Biochemist: The target is a DUF952 domain-containing protein from Rhodobacterales: MRIYKILRAEEWAALEGAGETPGAPIDVADGYVHFSTAAQAAETAAKYFAGVDGLVLAAMDANALGDALKWEVSRGGDKFPHLYGPLRRADVIWHAPLPVKDGAHVFPEGM

The starting antibody Fv is: VH: QVQLQQSGPRLVRPSQTLSLTCAISGDSVTASGVHWSWIRQSPSRGLEWLGRTSYRGVWRNDYAVSVKSRITVNPDTSRNQFTLQLNSVTPEDTALYYCARLPGPDDDPDNEYWGQGTLVTVSS VL: QSALTQPASVSGSPGQSITISCTGTSSGDGELSFVTWYQQHPDKAPKVLLYYDTQRASGVSSRFSGSKSGNTASLTISGLQAEDQADYHCSSLTSNGLLVFGGGTKLTVL

The two are predicted to dock like this:
């Protein structure tokens, strides 16, 4: 199953430079890296990233992350993929820019 | 709707332990990924985050470096509340203390709630 | 001695725009993260204006806007009104996931 991380430009650059990241500071505060499914990604972008330029969408395979990836209920009842461990550059299958057009982010095809 | 109700003493002597309670209604202290936090405010230092407890299958606590050696934040699931203990207080711990529900990234960002505040004086 | 630096006070006249800065010393990556702006009227708890750097909380006027560049975040209030007179606070997460606040800014509307 494909899962996605929305990263700010500086977060992506840090991941590329170091080869891994414990996540954004909010991921460190929670103790796991937050991800979205394809169905969740647009809402995440709208709630937390409205109008933000320079975003990078990174795609991973949930199965490749093994037992460290857990599907956990959040406030609101939906399950979200959480990685209990570092996000590694090598686990990113592809990445793409997530540009803003007409007040919303444009997601790539094939998600 | 979520409400946070604070209780605890308003006067504490130096060297004693400051203890405050935050009772939660409209949510559970075991709500997944929520940061149940204590923040204080004084004229000289403004707002200071002191620490939090959070639950996701297990409890985690994180504390500000400035108070880490003296602070404990404890959940109480049976009473649906969380507490602050700050040991060995001095007059510099005099402040208006708030508890707060700080939402995580999977939560609605409008789900931030603060208690009413408790002014605690540390004095002889 | 706050981890984040804000001006102690700013002032403006009704209808003007003002900007309040929030600057930190990065200990890890040179940038503020997960910046929240709060408005606090006398004898009240802080209220969220902006979260996650730039996002307006529900019900907050579009007169309030935020920006972030590197180690500095800014709150801009346009079209100042008398009820905007309040204290304004910023917060950020450290690279270790701990929360820190600025020293606060008193806004006076003249």
């Amino acid at each position: 199953m494909r899962i996605y991380k929305i990263l700010r430009a500086e977060e992506w650059a840090a991941l590329e430079g170091a080869g891994e990241t414990p996540g954004a500071p909010i991921d460190v505060a929670d103790g796991y890296v937050h991800f979205s499914t394809a169905a969740q990604a647009a809402e995440t972008a709208a709630k937390y990233f409205a109008g933000v330029d320079g975003l990078v969408l990174a795609a991973m395979d949930a199965n490749a992350l093994g037992d460290a990836l857990k599907w956990e209920v959040s406030r609101g009842g939906d399950k979200f993929p959480h990685l209990y461990g570092p996000l590694r550059r090598a686990d990113v299958i592809w990445h793409a820019p997530l540009p803003v057009k007409d007040g919303a982010h444009v997601f790539p095809e094939g998600m | 709707q979520v409400q946070l109700q604070q209780s605890g003493p308003r006067l504490v002597r130096p060297s004693q332990t400051l203890s405050l309670t935050c009772a939660i209604s409209g949510d559970s202290v075991t709500a997944s990924g929520v940061h149940w936090s204590w923040i204080r405010q004084s004229p000289s230092r403004g707002l200071e985050w002191l620490g939090r407890t959070s639950y996701r299958g297990v409890w985690r606590n994180d504390y500000a470096v400035s108070v880490k050696s003296r602070i404990t934040v404890n959940p109480d699931t049976s009473r649906n509340q969380f507490t602050l203990q700050l040991n060995s207080v001095t007059p510099e711990d005099t402040a208006l203390y708030y508890c707060a529900r700080l939402p995580g990234p999977d939560d609605d960002p409008d789900n931030e709630y603060w208690g009413q505040g408790t002014l605690v004086t540390v004095s002889s | 001695q706050s981890a984040l630096t804000q001006p102690a006070s700013v002032s403006g006249s009704p209808g003007q725009s003002i900007t309040i800065s929030c600057t930190g010393t990065s200990s890890g990556d040179g940038e503020l993260s997960f910046v929240t702006w709060y408005q606090q009227h006398p004898d009240k708890a802080p209220k969220v204006l902006l979260y996650y750097d730039t996002q307006r909380a529900s019900g907050v006027s579009s007169r309030f806007s935020g920006s972030k560049s590197g180690n500095t975040a800014s709150l801009t209030i346009s079209g100042l009104q008398a009820e905007d007179q309040a204290d304004y606070h910023c917060s950020s997460l450290t690279s270790n996931g701990l929360l820190v606040f600025g020293g606060g800014t008193k806004l006076t509307v003249l």

Every structure and every effect on binding we discuss is a computational prediction, not a measurement.

Numbering each chain sequentially, what does light E31D do in the first round?

Structural biologist: It is predicted to leave binding about the same. Neither glutamate nor the shorter aspartate makes a lasting target contact from this CDR-L1 position, and the negative charge is preserved. The starting design remains the template, the best design so far, on which each change is made.

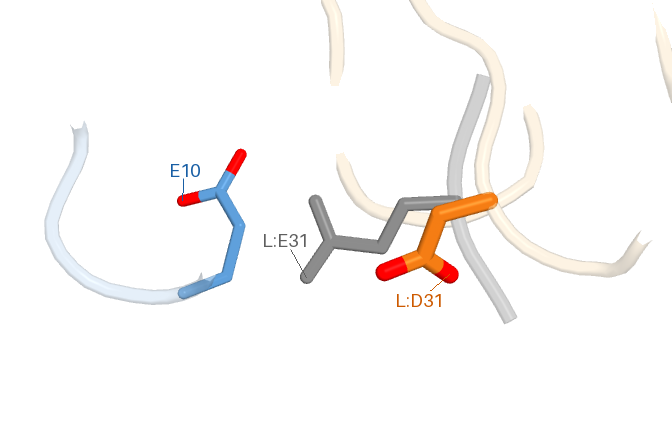
Light E31D is shown near target Glu10, with the old side chain gray, the new one orange and the target blue. Dashes in these pictures mark polar contacts in a single prediction; the text goes by what most predictions agree on, which may be fewer bonds.

Biochemist: What about light Y51V, in the framework?

Structural biologist: It is predicted to be tolerated, with no gain, so the template stays. Light Tyr51 hydrogen-bonds to the backbone of target Lys47, whereas valine has no consistent partner. Hydrogen bonds from heavy Arg56, Arg60 and Asp107 to the target also disappear, which suggests that these particular bonds contribute little.

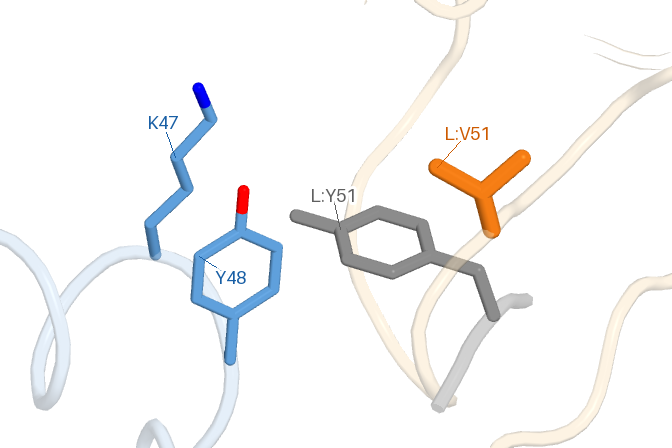
Light Y51V is shown with target Lys47 and Tyr48.

Biochemist: And light N96S, in CDR-L3?

Structural biologist: Expected affinity hardly moves. Asparagine and serine are both small and polar, and each only grazes target Val28. Heavy Arg56 picks up a hydrogen bond to target Ser74 without evident benefit, and the change is not kept.

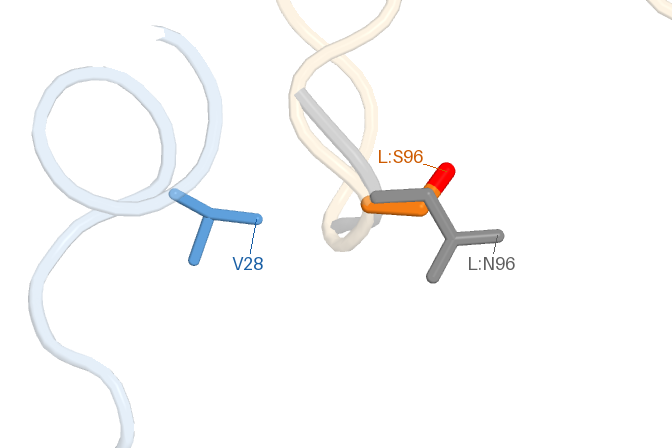
Light N96S is shown beside target Val28.

Biochemist: How does heavy G33F fare in CDR-H1?

Structural biologist: It is predicted to boost binding greatly. Glycine has no side chain and only brushes target Asp30 and Tyr32, while phenylalanine rests against target Tyr32, Val73 and His82. The ring probably fills vacant space beside those aromatic and nonpolar groups.

Its neighbours adjust too: heavy Pro105 gains packing against target Tyr48, and heavy Asp106 replaces heavy Arg56 as a hydrogen-bond partner of target Tyr32. The gains apparently outweigh lost contacts with target Ala29 and the approach of heavy Asp106 to the similarly charged target Asp30. This becomes the template.

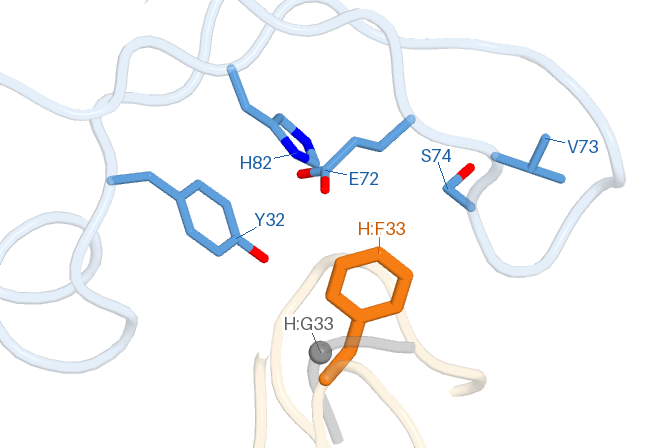
Heavy G33F is shown with target Tyr32, Glu72, Val73, Ser74 and His82.

Biochemist: What happens with light S33V, in CDR-L1?

Structural biologist: This change is expected to enhance affinity, and it joins the template. Serine lies against target Pro25; valine keeps that contact and also reaches target Arg8. A branched, nonpolar side chain plausibly suits the proline ring and the hydrocarbon part of the arginine better than a hydroxyl does. The improvement comes even though light Asp53 loses its salt bridge to target Arg8.

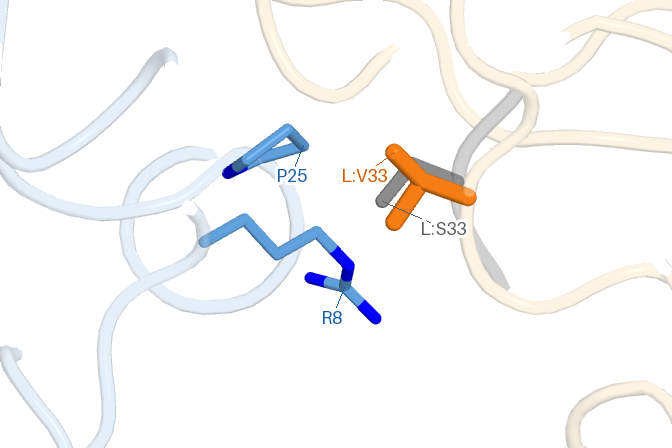
Light S33V is shown with target Arg8 and Pro25.

Biochemist: The next round pairs heavy D106K/N111Y, both in CDR-H3. What is the result?

Structural biologist: By the model, that design is far less likely to bind. Heavy Asp106 hydrogen-bonds to target Tyr32, His34 and His82. Lysine still fits against the histidines and keeps the backbone bond to target Arg75, but those side-chain hydrogen bonds vanish. Heavy Tyr111 meets target Arg75, where asparagine had no regular contact.

Lysine cannot accept hydrogen bonds as a carboxylate does, which is a likely cause, though the pair does not isolate it. Neither change is kept.

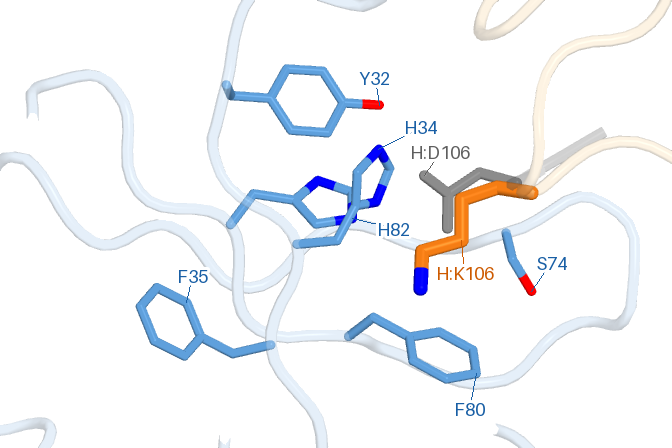
Heavy D106K is shown among target Tyr32, His34, Ser74, Phe80 and His82.

Biochemist: What about heavy R101D/light T94Y, in CDR-H3 and CDR-L3?

Structural biologist: Together they are predicted to destabilize the complex severely, and the template stands. Heavy Arg101 sits near the positive target Arg75, and aspartate turns that apparent repulsion into a salt bridge. Light residue 94 only skims target Pro25, as either threonine or tyrosine.

These direct contacts don't explain the loss. Among shifts elsewhere, heavy Pro105 stops packing against target Tyr48, so the loops may be disturbed, but neither change can be blamed alone.

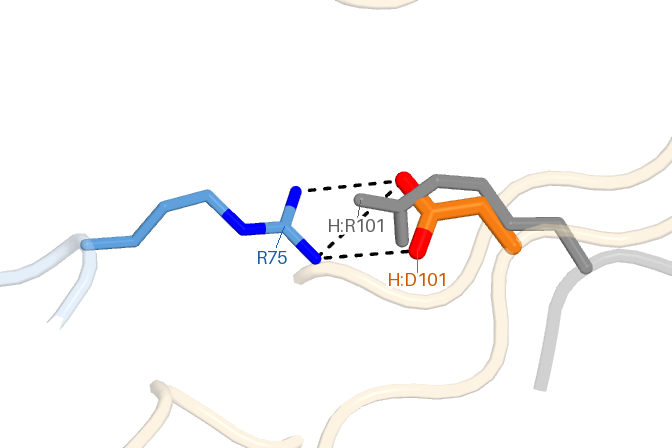
Heavy R101D is shown with target Arg75.

Biochemist: And heavy R56Y, in CDR-H2?

Structural biologist: It is predicted to diminish binding sharply. In this template, arginine makes only glancing contact with target Tyr32 and Tyr84. Tyrosine presses against target Asp30 and Tyr32 and hydrogen-bonds to that aspartate. The added contacts don't account for the outcome; perhaps a rigid ring is harder to accommodate here than a flexible, positive side chain. Heavy Arg56 stays.

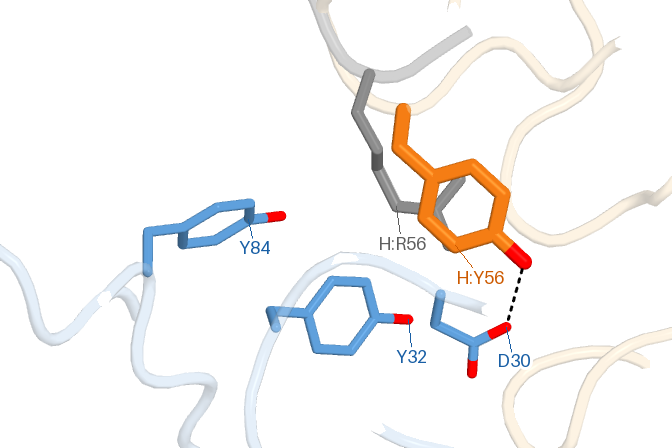
Heavy R56Y is shown with target Asp30, Tyr32 and Tyr84.

Biochemist: What does heavy D107Y do in CDR-H3?

Structural biologist: It is predicted to be highly damaging. Aspartate lies against target Arg75 and forms a salt bridge with it, while tyrosine finds no stable partner. The wider interface shifts as well: heavy Phe33 leaves target His82, heavy Arg52 leaves target Ala29, and heavy Asp106 gains contacts with target Tyr48 and Arg75. Losing the charge, adding bulk or both may reposition the loop. The change is dropped.

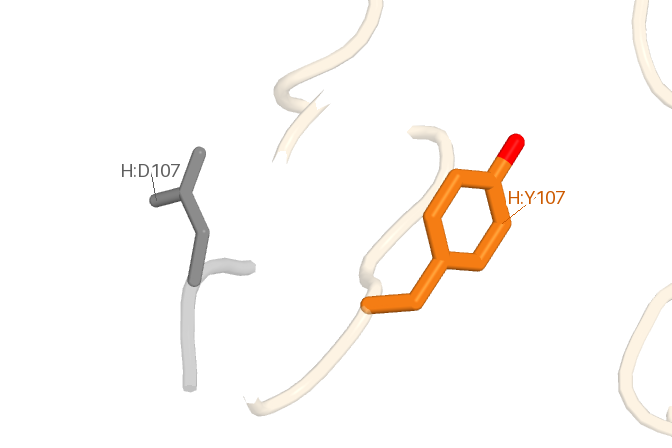
Heavy D107Y is shown with the old binder laid onto the new pose and no target residue close enough to draw.

Biochemist: How does light N96S behave on the current template?

Structural biologist: The design is about as likely to bind as before, by the model. Either residue still sits at the fringe of target Val28, so the changes adopted since the earlier attempt seem to give this position no new role. Asparagine stays.

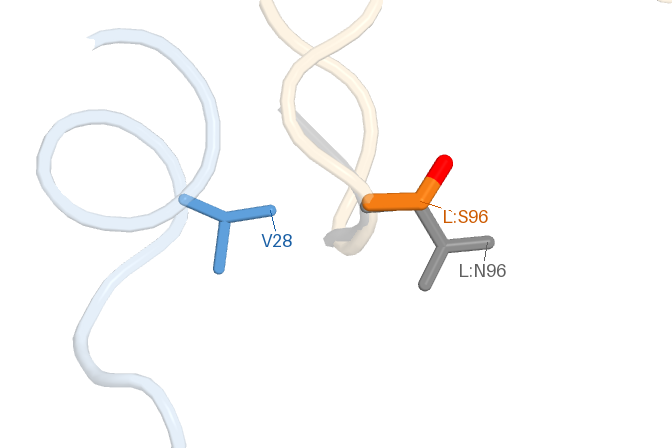
Light N96S is shown next to target Val28.

Biochemist: What comes of heavy R60N/light L93Y, in CDR-H2 and CDR-L3?

Structural biologist: The pair is expected to reduce affinity greatly. Heavy Arg60 leans on target Gly31, and the shorter asparagine loses hold of the target. Light Leu93 covers target Pro25 and Ile26, whereas tyrosine keeps Ile26 but trades Pro25 for Ala29. Lost reach on the heavy chain or a poorer nonpolar fit on the light chain could be responsible. Neither change goes forward.

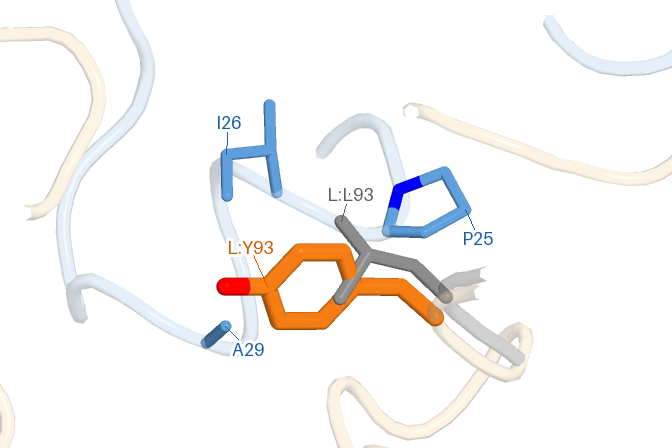
Light L93Y is shown with target Pro25, Ile26 and Ala29.

Biochemist: And heavy P105M/light E31R, in CDR-H3 and CDR-L1?

Structural biologist: That combination is predicted to stabilize the complex, and it becomes the template. Methionine retains proline's packing against target Ile26, His34 and Tyr48, while its backbone hydrogen-bonds to target Asp30 and Arg75 instead of Tyr48. Replacing proline frees a backbone NH and relaxes the loop's geometry, which may help. Next door, heavy Asp106 gains hydrogen bonds to target Ser74, although heavy Arg60 comes away from target Gly31.

Meanwhile, light Glu31 faces the similarly charged target Glu10, and arginine replaces that repulsion with a salt bridge and packing. Both changes make chemical sense, but their contributions cannot be separated.

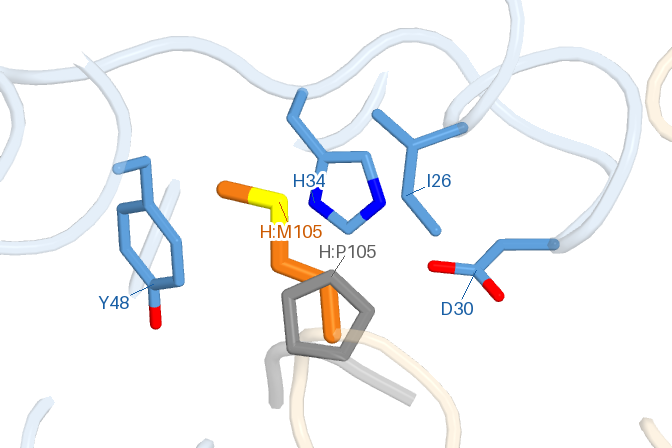
Heavy P105M is shown with target Ile26, Asp30, His34 and Tyr48.

Biochemist: What about heavy D108Y, further along CDR-H3?

Structural biologist: It is predicted to be tolerated but brings no advantage. Aspartate scarcely reaches target Arg75, and tyrosine settles against it, but heavy Phe33 loses its contact with target His82. The gain and loss may cancel. The template is unchanged.

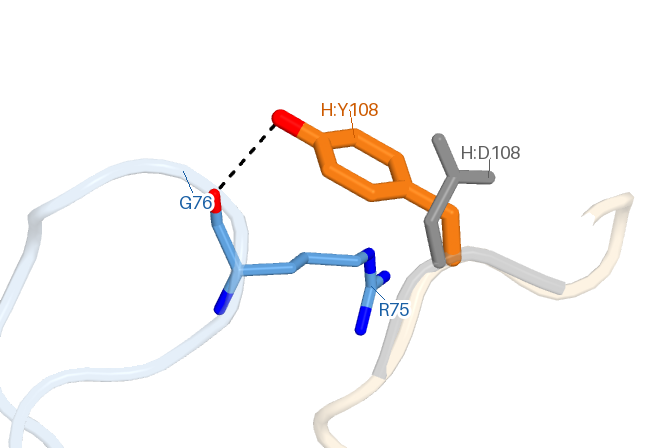
Heavy D108Y is shown with target Arg75 and Gly76.

Biochemist: How does heavy D106H fare in the same loop?

Structural biologist: By the model, it makes the design less likely to bind. Aspartate now hydrogen-bonds to target Tyr32, His34, Ser74 and His82, and its backbone pairs with that of target Arg75. Histidine fits against target His34, Ser74, Phe80 and His82, but keeps a hydrogen bond only to His82. Heavy Met105 also loses its backbone bond to target Arg75. Extra packing seems a poor substitute for the polar network, so aspartate stays.

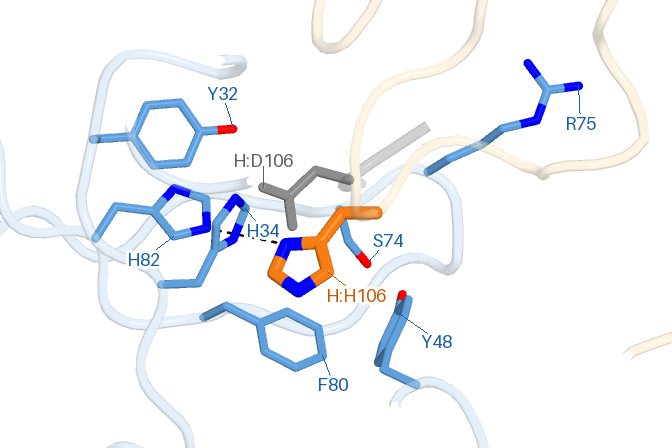
Heavy D106H is shown among target Tyr32, His34, Ser74, Arg75, Phe80 and His82.

Biochemist: And heavy H35K, in CDR-H1?

Structural biologist: Predicted binding is essentially level. Histidine hydrogen-bonds to target Asp30; lysine forms a salt bridge there and lies along target Ala29 and Asp30. Heavy Arg60, however, loses its bond to the backbone of target Ala29. Either side chain appears an adequate partner for the aspartate, and the template keeps histidine.

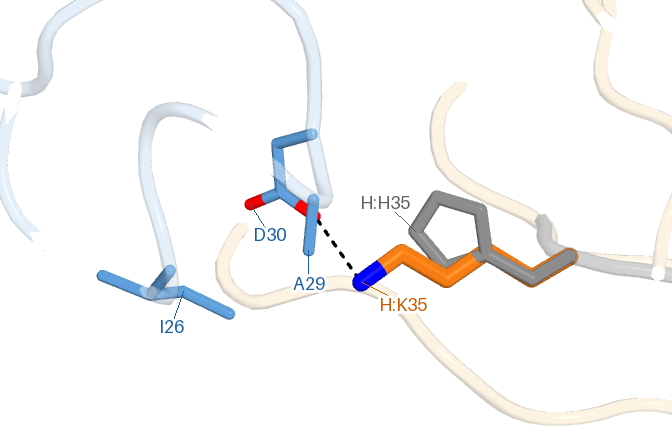
Heavy H35K is shown with target Ile26, Ala29 and Asp30.

Biochemist: What does heavy D106E do, back in CDR-H3?

Structural biologist: It is predicted to diminish binding and is not adopted. Glutamate preserves the charge and the hydrogen bonds to target His34 and His82, and adds packing against target Phe80. Yet the bonds to target Tyr32, Ser74 and Arg75 go, as does the one from heavy Met105 to target Arg75. Taken with histidine and lysine, this suggests that the site needs aspartate's short reach as well as its carboxylate.

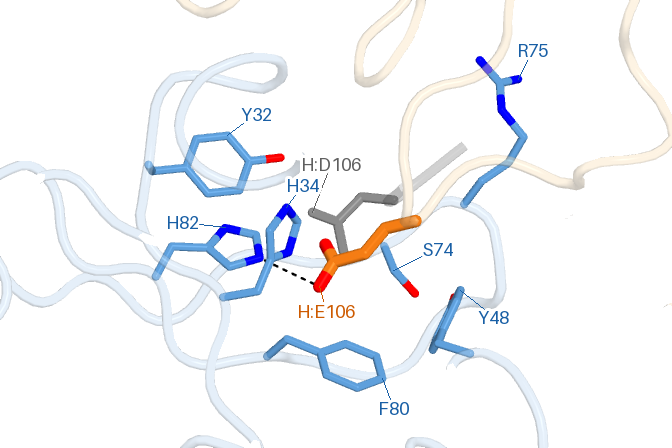
Heavy D106E is shown among target Tyr32, His34, Ser74, Arg75, Phe80 and His82.

Biochemist: Which design comes out best overall?

Structural biologist: The one carrying heavy G33F/P105M and light E31R/S33V. By the model, it is far more likely to bind than the starting design, and its interface is predicted with confidence. Its sequence is: VH: QVQLQQSGPRLVRPSQTLSLTCAISGDSVTASFVHWSWIRQSPSRGLEWLGRTSYRGVWRNDYAVSVKSRITVNPDTSRNQFTLQLNSVTPEDTALYYCARLPGMDDDPDNEYWGQGTLVTVSS VL: QSALTQPASVSGSPGQSITISCTGTSSGDGRLVFVTWYQQHPDKAPKVLLYYDTQRASGVSSRFSGSKSGNTASLTISGLQAEDQADYHCSSLTSNGLLVFGGGTKLTVL

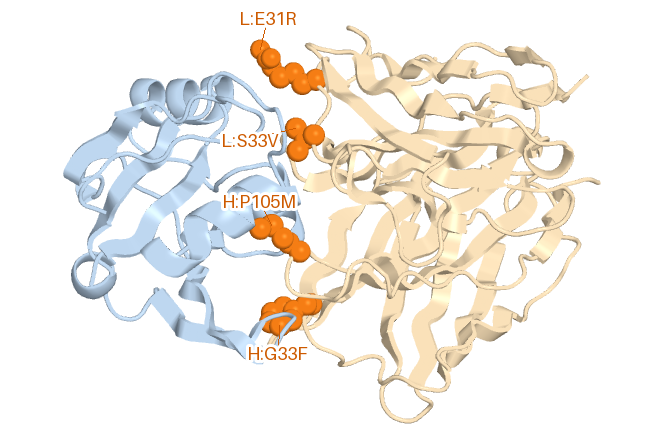
The whole final complex is shown with the target pale blue, the binder pale orange and the side chains that differ from the start as orange spheres.

Biochemist: So what does this target want from a binder?

Structural biologist: The predictions favor an aromatic ring at heavy 33, against target Tyr32 and His82, and specifically aspartate at heavy 106, bonded to target Tyr32, His34, Ser74 and His82. They also favor nonpolar cover over target Pro25, Ile26 and Tyr48, supplied by heavy Met105 and light Val33, Phe34, Tyr52 and Leu93. A positive residue at light 31 suits target Glu10, although its support comes only jointly with heavy Met105.

Around that core, histidine or lysine at heavy 35 can serve target Asp30. The predictions support keeping heavy Arg56, which ends up meeting target Glu72 and Tyr84, and heavy Asp107; tyrosine is strongly disfavored at both. Paired changes also counsel caution at heavy Arg60 and Arg101 and light Leu93 and Thr94. Larger residues at heavy 106 are best avoided, and an added contact or salt bridge does not by itself improve predicted binding.